# A nanobody against a DUF7480 domain-containing protein from Mixta

Target sequence: MRFRQLVTVMAVTMALTACEGKTLSLYSAKIKTFNNQVCVMIDAKKGEYLNMLEISSSDEKETFFRRYFSSQESETIPLTADTCVPVFNYPFREGYAYGVMISTMFKGAGQNGGRNFVASFTLYRAGGELSATSL

Starting nanobody, numbered sequentially along the chain: QVQLQESGGGLVQAGGSLRLSCAASGSIMGRAIGDWDRQAPGKQRELVATIKLRRSKYYADSVKGRFTISRDNAKNTVYLQMNSLKPEDTAVYYCNARPLLLMPQAMQYWGQGTQVTVSS

In silico complex, binder last:
Amino acid sequence: MRFRQLVTVMAVTMALTACEGKTLSLYSAKIKTFNNQVCVMIDAKKGEYLNMLEISSSDEKETFFRRYFSSQESETIPLTADTCVPVFNYPFREGYAYGVMISTMFKGAGQNGGRNFVASFTLYRAGGELSATSL
Amino acid sequence: QVQLQESGGGLVQAGGSLRLSCAASGSIMGRAIGDWDRQAPGKQRELVATIKLRRSKYYADSVKGRFTISRDNAKNTVYLQMNSLKPEDTAVYYCNARPLLLMPQAMQYWGQGTQVTVSS
Repeated sequence: MRFRQLVTVMAVTMALTACEGKTLSLYSAKIKTFNNQVCVMIDAKKGEYLNMLEISSSDEKETFFRRYFSSQESETIPLTADTCVPVFNYPFREGYAYGVMISTMFKGAGQNGGRNFVASFTLYRAGGELSATSL
Repeated sequence: QVQLQESGGGLVQAGGSLRLSCAASGSIMGRAIGDWDRQAPGKQRELVATIKLRRSKYYADSVKGRFTISRDNAKNTVYLQMNSLKPEDTAVYYCNARPLLLMPQAMQYWGQGTQVTVSS
């Protein structure tokens, strides 16, 4: 495996570290609230579609959520820059902190063409309005 | 530096049991071991089970009641007890170390996988 060979050859570098993770681009997702709903947004590019969605919550009663999505052309979920990423009715609640990770792919790019987006935020209610604060 | 080692896979007859283990051999720097995914040939990868640091658990519907995830924090080891195995459970099982909630680092470490084969 190339990564295993890189790790083994790392007798040369001796660092399977976060530095090697830097070959994976990490972008920020933006969090907005509309109509008491959480909207996760990314600056999606043409041909970009959803590959994996991961949501974690500080609410101990809520489970960790991770879903993988099909790359078959008829089944992809395309993403656009000015719409919310689907969150599949994940139960966001005020008073908790959340981590979101979104992995994407590009049509025709194979396994190496995708991007990763992250956001961490808290939800609270002020004046009856759901609001988010980035962490 | 960080190496996740899965163990406990193998060949077993339907109705049998296996116990998978996942341990880190080094520092996981703000991460926790707590997830198992699986992927069967020709199938989409799926989350099987997860355990939070405070021990709340999630199971995929296809394994509820048959699989149990547990954690030994002192050993930094996570276990997946798989009972009443079915041929449909045949897959490579992967564990990971993911960032703790609210950590700035999003990169996960995955193990190499361990094969589980359930014969009829």

All structures here are predicted, and every verdict on binding is computed from them rather than measured.

## Round 1: T50Y, S56K, R98I, A106W

With these four mutations, the modelled interface deteriorates. In CDR3, Arg98 forms a salt bridge with the target's Glu54, whereas Ile98 keeps only the contact with target Phe64. In CDR2, Lys56 loses the hydrogen bonds Ser56 makes to target Glu60. Tyr50 and Trp106 add contacts with target Thr63 and Gly99 respectively, apparently too little to compensate. The starting design remains the current lead.

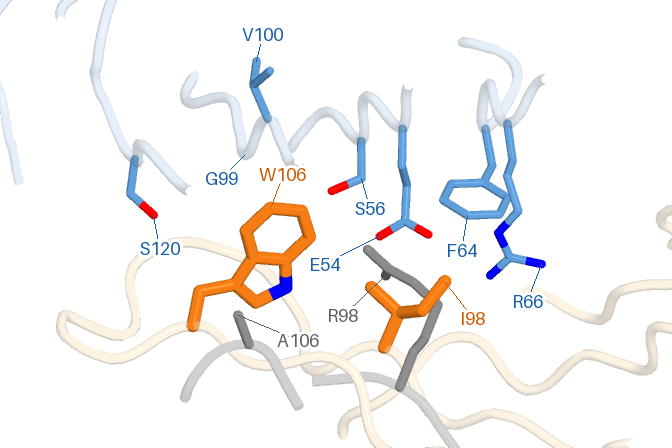
R98I and A106W near target Glu54, Phe64 and Gly99, with old side chains gray, new ones orange and target residues blue. The close-ups each come from a single predicted structure, whose polar contacts are dashed; the description keeps to bonds found in a majority of the models.

## Round 2: D35E, R54W, R98Y, L101I

This variant ranks far worse. It cannot be placed reliably, so only the old contacts offer clues. The mutations disturb two salt bridges, from Asp35 in CDR1 to target Arg66 and from Arg98 to target Glu54, as well as Arg54's contact with target Glu60. No single mutation can be blamed.

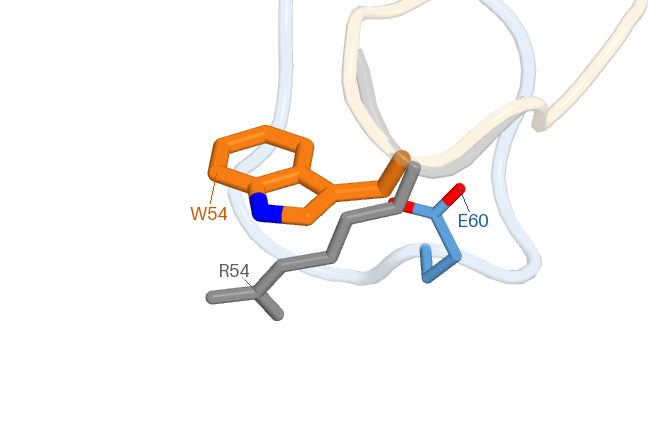
R54W overlaid on the earlier pose, beside target Glu60.

## Round 3: S56I

Predicted affinity is essentially unchanged, and the current lead stays. Isoleucine gives up Ser56's hydrogen bonds to target Glu60 and finds no lasting partner. Those bonds therefore seem dispensable, which makes them a weaker suspect for the decline in round 1.

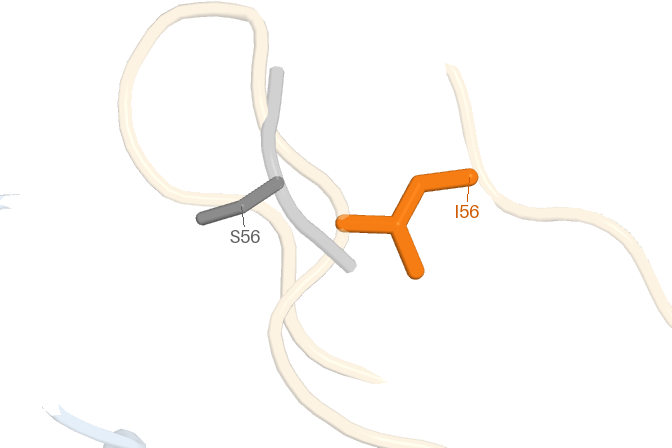
S56I, with the old binder overlaid on the new pose and no target residue close enough to draw.

## Round 4: A32S, R54D, Q108E

The trio is predicted to impair binding, and the binder's placement is uncertain. Arg54 lies against target Glu60, in an acidic loop, so aspartate may be repelled there. Ala32 has no regular target contact, and Gln108 only grazes target Met101.

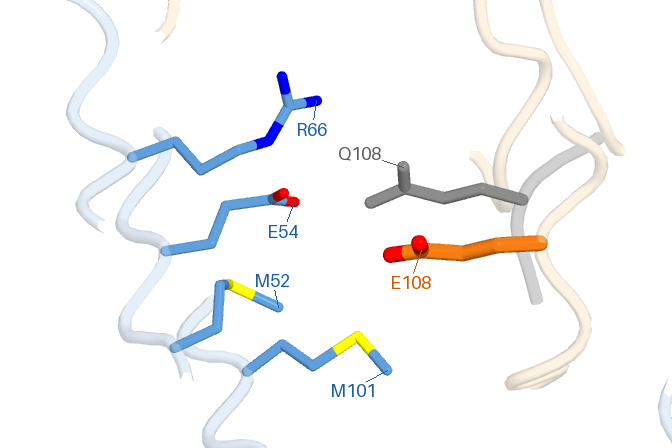
Q108E with target Glu54, Arg66 and Met101.

## Round 5: R55L, Y58L, Q108L, Y109F

Predicted affinity is lower, with no dependable binding geometry. Of the replaced residues, only Tyr58 makes a substantial contact, against target Thr63. Removing Arg55's positive charge near target Glu60 could matter, but the contacts leave the cause open.

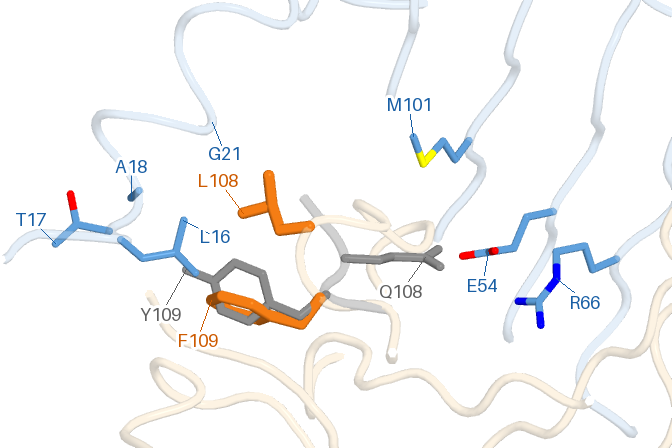
Q108L and Y109F overlaid on the earlier pose, near target Glu54, Arg66 and Met101.

## Round 6: R98W

This single mutation ranks far worse and leaves the pose unresolved. Arg98 lies along target Phe64 while pairing with target Glu54. Tryptophan is rigid, bulky and neutral, so poor fit, lost charge or both could be responsible. The result also casts suspicion on position 98 in rounds 1 and 2.

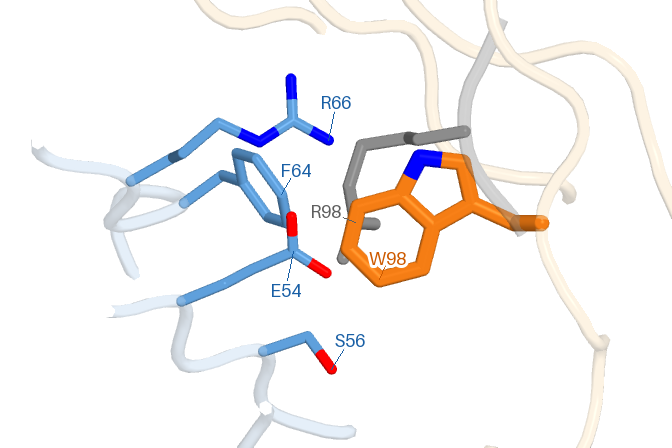
R98W among target Glu54, Ser56, Phe64 and Arg66.

## Round 7: D35V, Y58I, L101G

The modelled interface holds about level, so none of these is kept. Val35 trades the salt bridge to target Arg66 for packing against that residue and Phe64. Ile58 loses target Thr63, and Gly101 remains peripheral. As the binder resettles, Lys52 finds a different backbone partner in the acidic loop. Asp35's charge appears replaceable.

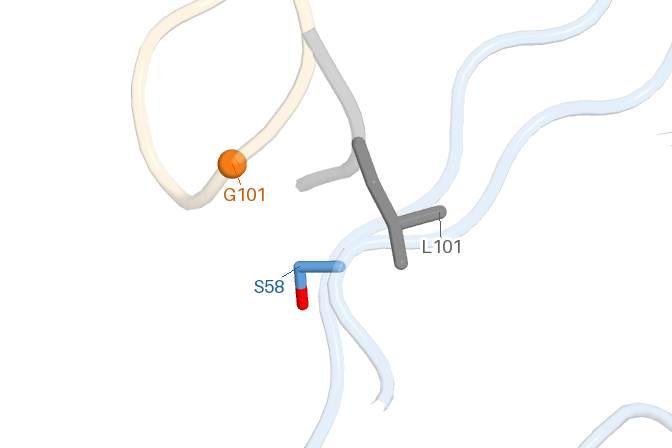
L101G near target Ser58, with the old binder overlaid on the new pose.

## Round 8: R55P, K57R, R98L

These changes are predicted to impair binding, and no trustworthy pose emerges. Leucine cannot reproduce Arg98's salt bridge to target Glu54, a plausible cost. Proline may also distort CDR2, while Lys57 has no stable target contact to lose.

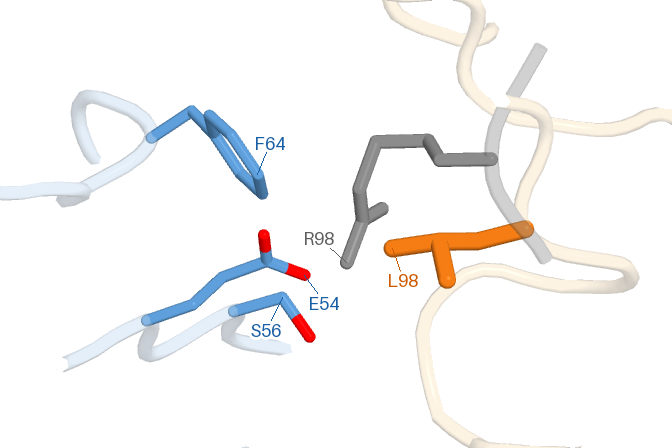
R98L beside target Glu54, Ser56 and Phe64.

## Round 9: Q105E

The ranking hardly moves, and the current lead stands. Gln105 in CDR3 has no persistent partner, and glutamate merely brushes target Leu26. A charge at the edge of the interface seems to matter little here.

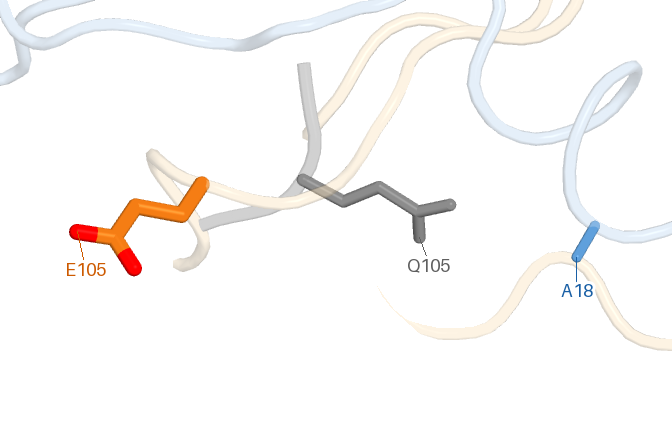
Q105E with target Ala18.

## Round 10: Y58V, N96L, L102N, Q108D

Predicted affinity stays about the same, and the set is dropped. Asp108 meets target Met101 but sits near the like-charged Glu54, and Arg98's salt bridge disappears. Val58 and Leu96 touch the target only lightly, and Asn102 stays clear. In the altered pose, Met107 gains contacts with target Leu26 and Asn116, which may offset the lost bridge.

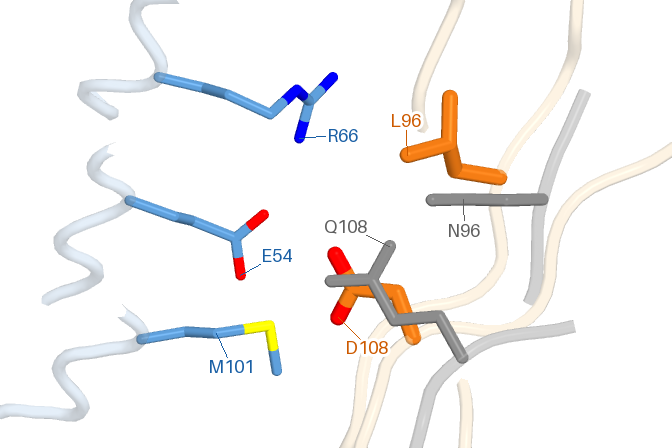
Q108D and N96L near target Glu54, Arg66 and Met101.

## Round 11: Y58F, L101W, L102Y, Y109H

The variant ranks level with the current lead and does not replace it. Leu101 is peripheral, but Trp101 reaches target Ser58, Ala97 and Leu135, with a backbone hydrogen bond to Ser120. Phe58 retains target Thr63 and adds Glu62, while Tyr102 and His109 make little or no contact. A broader interface need not bring a predicted gain.

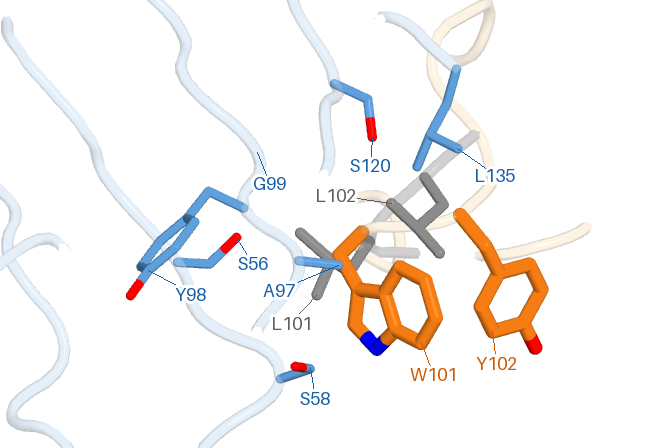
L101W and L102Y near target Ser58, Ala97, Ser120 and Leu135.

## Round 12: P104M

The modelled interface improves, and this variant becomes the current lead. Neither proline nor methionine contacts the target consistently, so direct contacts do not explain the gain. Removing proline's backbone constraint may let CDR3 settle differently. The binder does move: Tyr58 leaves target Thr63, and Gln108 now hydrogen-bonds to target Glu54.

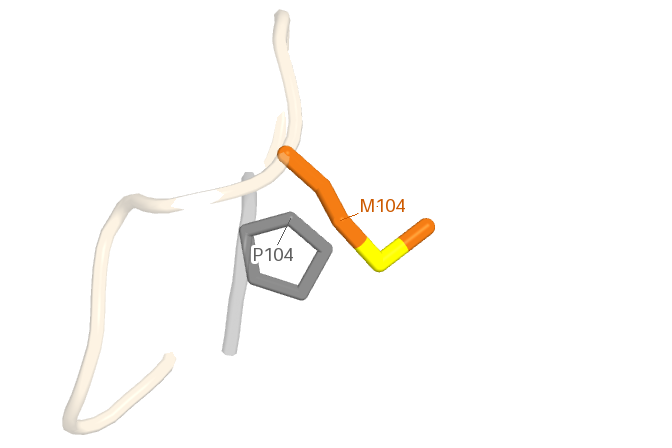
P104M, with no target residue close enough to draw.

## Round 13: T50L, L53I, N96G, R98Y

Against the new lead, this set ranks worse. Tyr98 loses both Arg98's salt bridge to target Glu54 and its hydrogen bond to target Ser56. Gly96 gives up a faint contact with target Arg66, Ile53 stays marginal, and Leu50 gains target Phe64. Position 98 is again the likeliest cause, though it is not isolated.

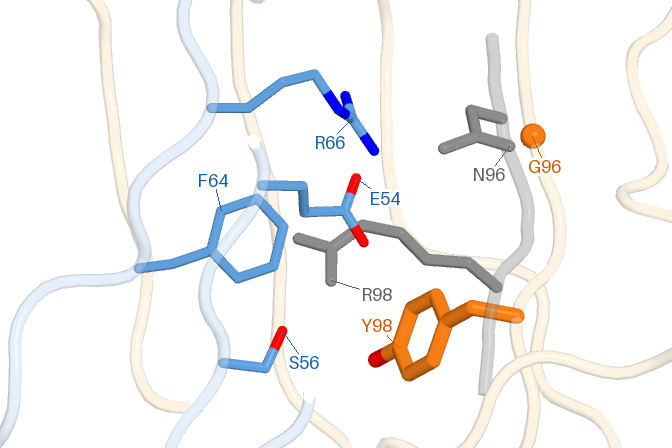
R98Y and N96G among target Glu54, Ser56, Phe64 and Arg66.

## Round 14: Y58H

Predicted affinity is lower with histidine. His58 restores contact with target Thr63, but the binder shifts, loosening Asp35 from target Arg66 and Leu100 from target Ser56 and Ser57. The local gain may cost more elsewhere.

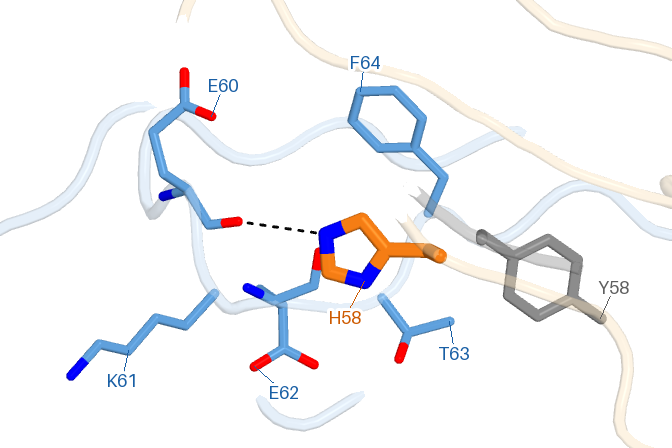
Y58H beside the target loop from Glu60 to Phe64.

## Round 15: Y58H, M107I, Q108E

The modelled interface deteriorates with this combination. His58 again meets target Thr63, and Ile107 just reaches target Lys22. Glu108 loses Gln108's hydrogen bond to target Glu54, as might be expected of two acids. Since Y58H alone also ranks worse, the cost of the other two mutations is unclear.

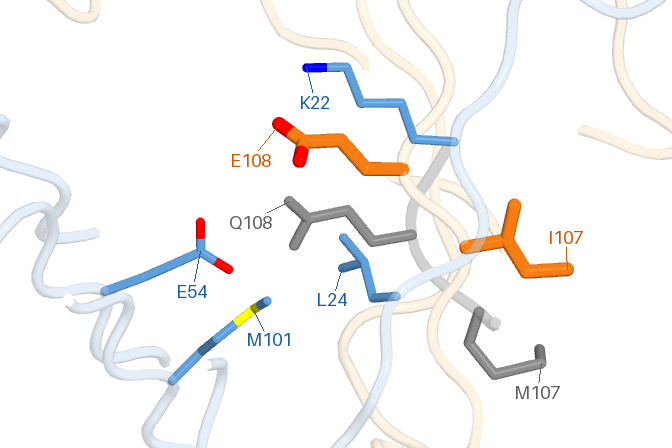
Q108E and M107I near target Lys22, Glu54 and Met101.

## Round 16: L53S, R54S, Y58H

Together these are predicted to improve binding, and all three enter the current lead. Ser53 loses leucine's glancing contact, Ser54 stays against target Glu60, and His58 meets target Thr63. Leu101 now rests on target Ser56, Ser58 and Tyr98, although Arg98's salt bridge is lost. Given round 14, one or both serines probably make the difference, perhaps because smaller side chains let CDR2 reseat.

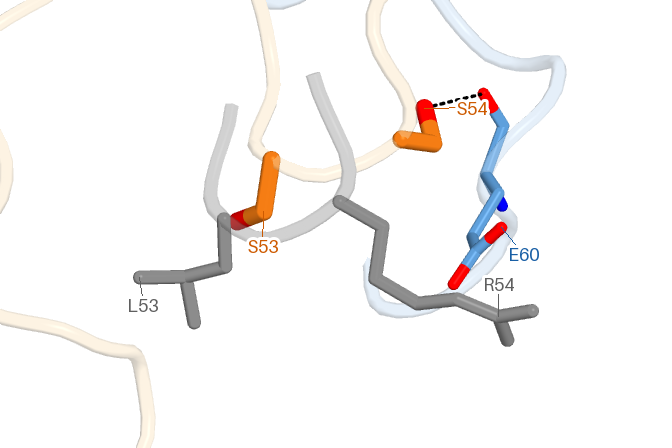
R54S and L53S beside target Glu60.

## Round 17: I33M, D35A, R98K, L101F

This variant ranks better and becomes the current lead. Met33 reaches target Phe64, which Ile33 does not. Lys98 keeps that same ring as a partner and restores the salt bridge to target Glu54. Ala35 gives up its bridge to target Arg66, but Asn96 now hydrogen-bonds to that arginine. Phe101 loses Leu101's contacts. The chemistry points to Met33 and Lys98, although neither is tested alone.

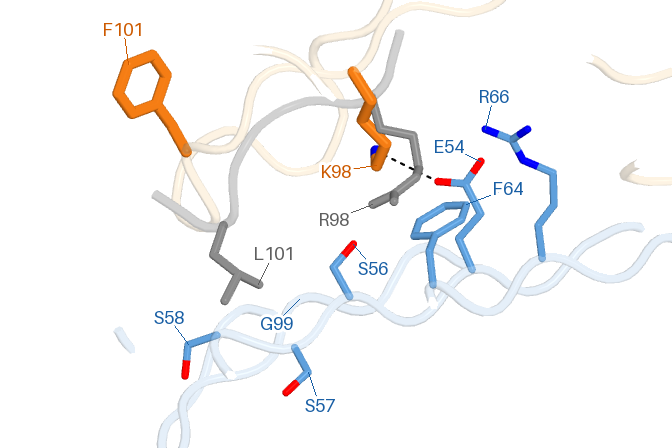
L101F and R98K near target Glu54, Ser58, Phe64 and Arg66.

## The final design

The best design overall carries P104M and the mutations of rounds 16 and 17. It ranks far better than the start, with a confidently predicted interface.

Final sequence: QVQLQESGGGLVQAGGSLRLSCAASGSIMGRAMGAWDRQAPGKQRELVATIKSSRSKHYADSVKGRFTISRDNAKNTVYLQMNSLKPEDTAVYYCNAKPLFLMMQAMQYWGQGTQVTVSS

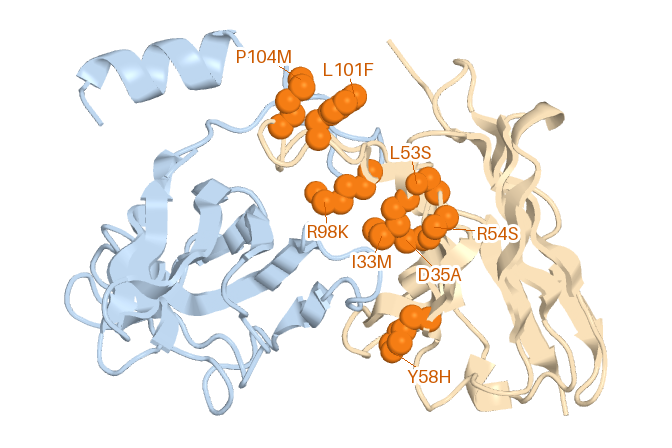
The final complex, with the target pale blue, the binder pale orange and side chains that differ from the start as orange spheres.

## What this target wants from a binder

The predictions favor a long, flexible, positive side chain at binder position 98, able to lie along target Phe64 and reach Glu54. Every variant with a hydrophobic or aromatic residue there ranks worse, even though the salt bridge itself is not always required. Met33 offers further nonpolar cover for Phe64.

Target Arg66 is met by an acid, Asp37, and by the amides Asn96 and Gln108, while Asp35 appears expendable. Framework Asp37, Gln44 and Arg45 hold target Tyr68, and Leu47 lies against Arg66. These four are never varied, so their importance is inferred from contacts alone.

At the target's acidic loop, the models favor Lys52 bonding to the backbone of Glu60 and Glu62, with small polar residues at binder positions 53 and 54. His58 is favored only alongside those serines. In CDR3, methionine is preferred to proline at 104, and Leu102 provides a nonpolar contact with target Ala97 and Tyr98.

The predictions argue most clearly against tryptophan at binder position 98 and, more tentatively, against acids at 54 and 108, which face target glutamates.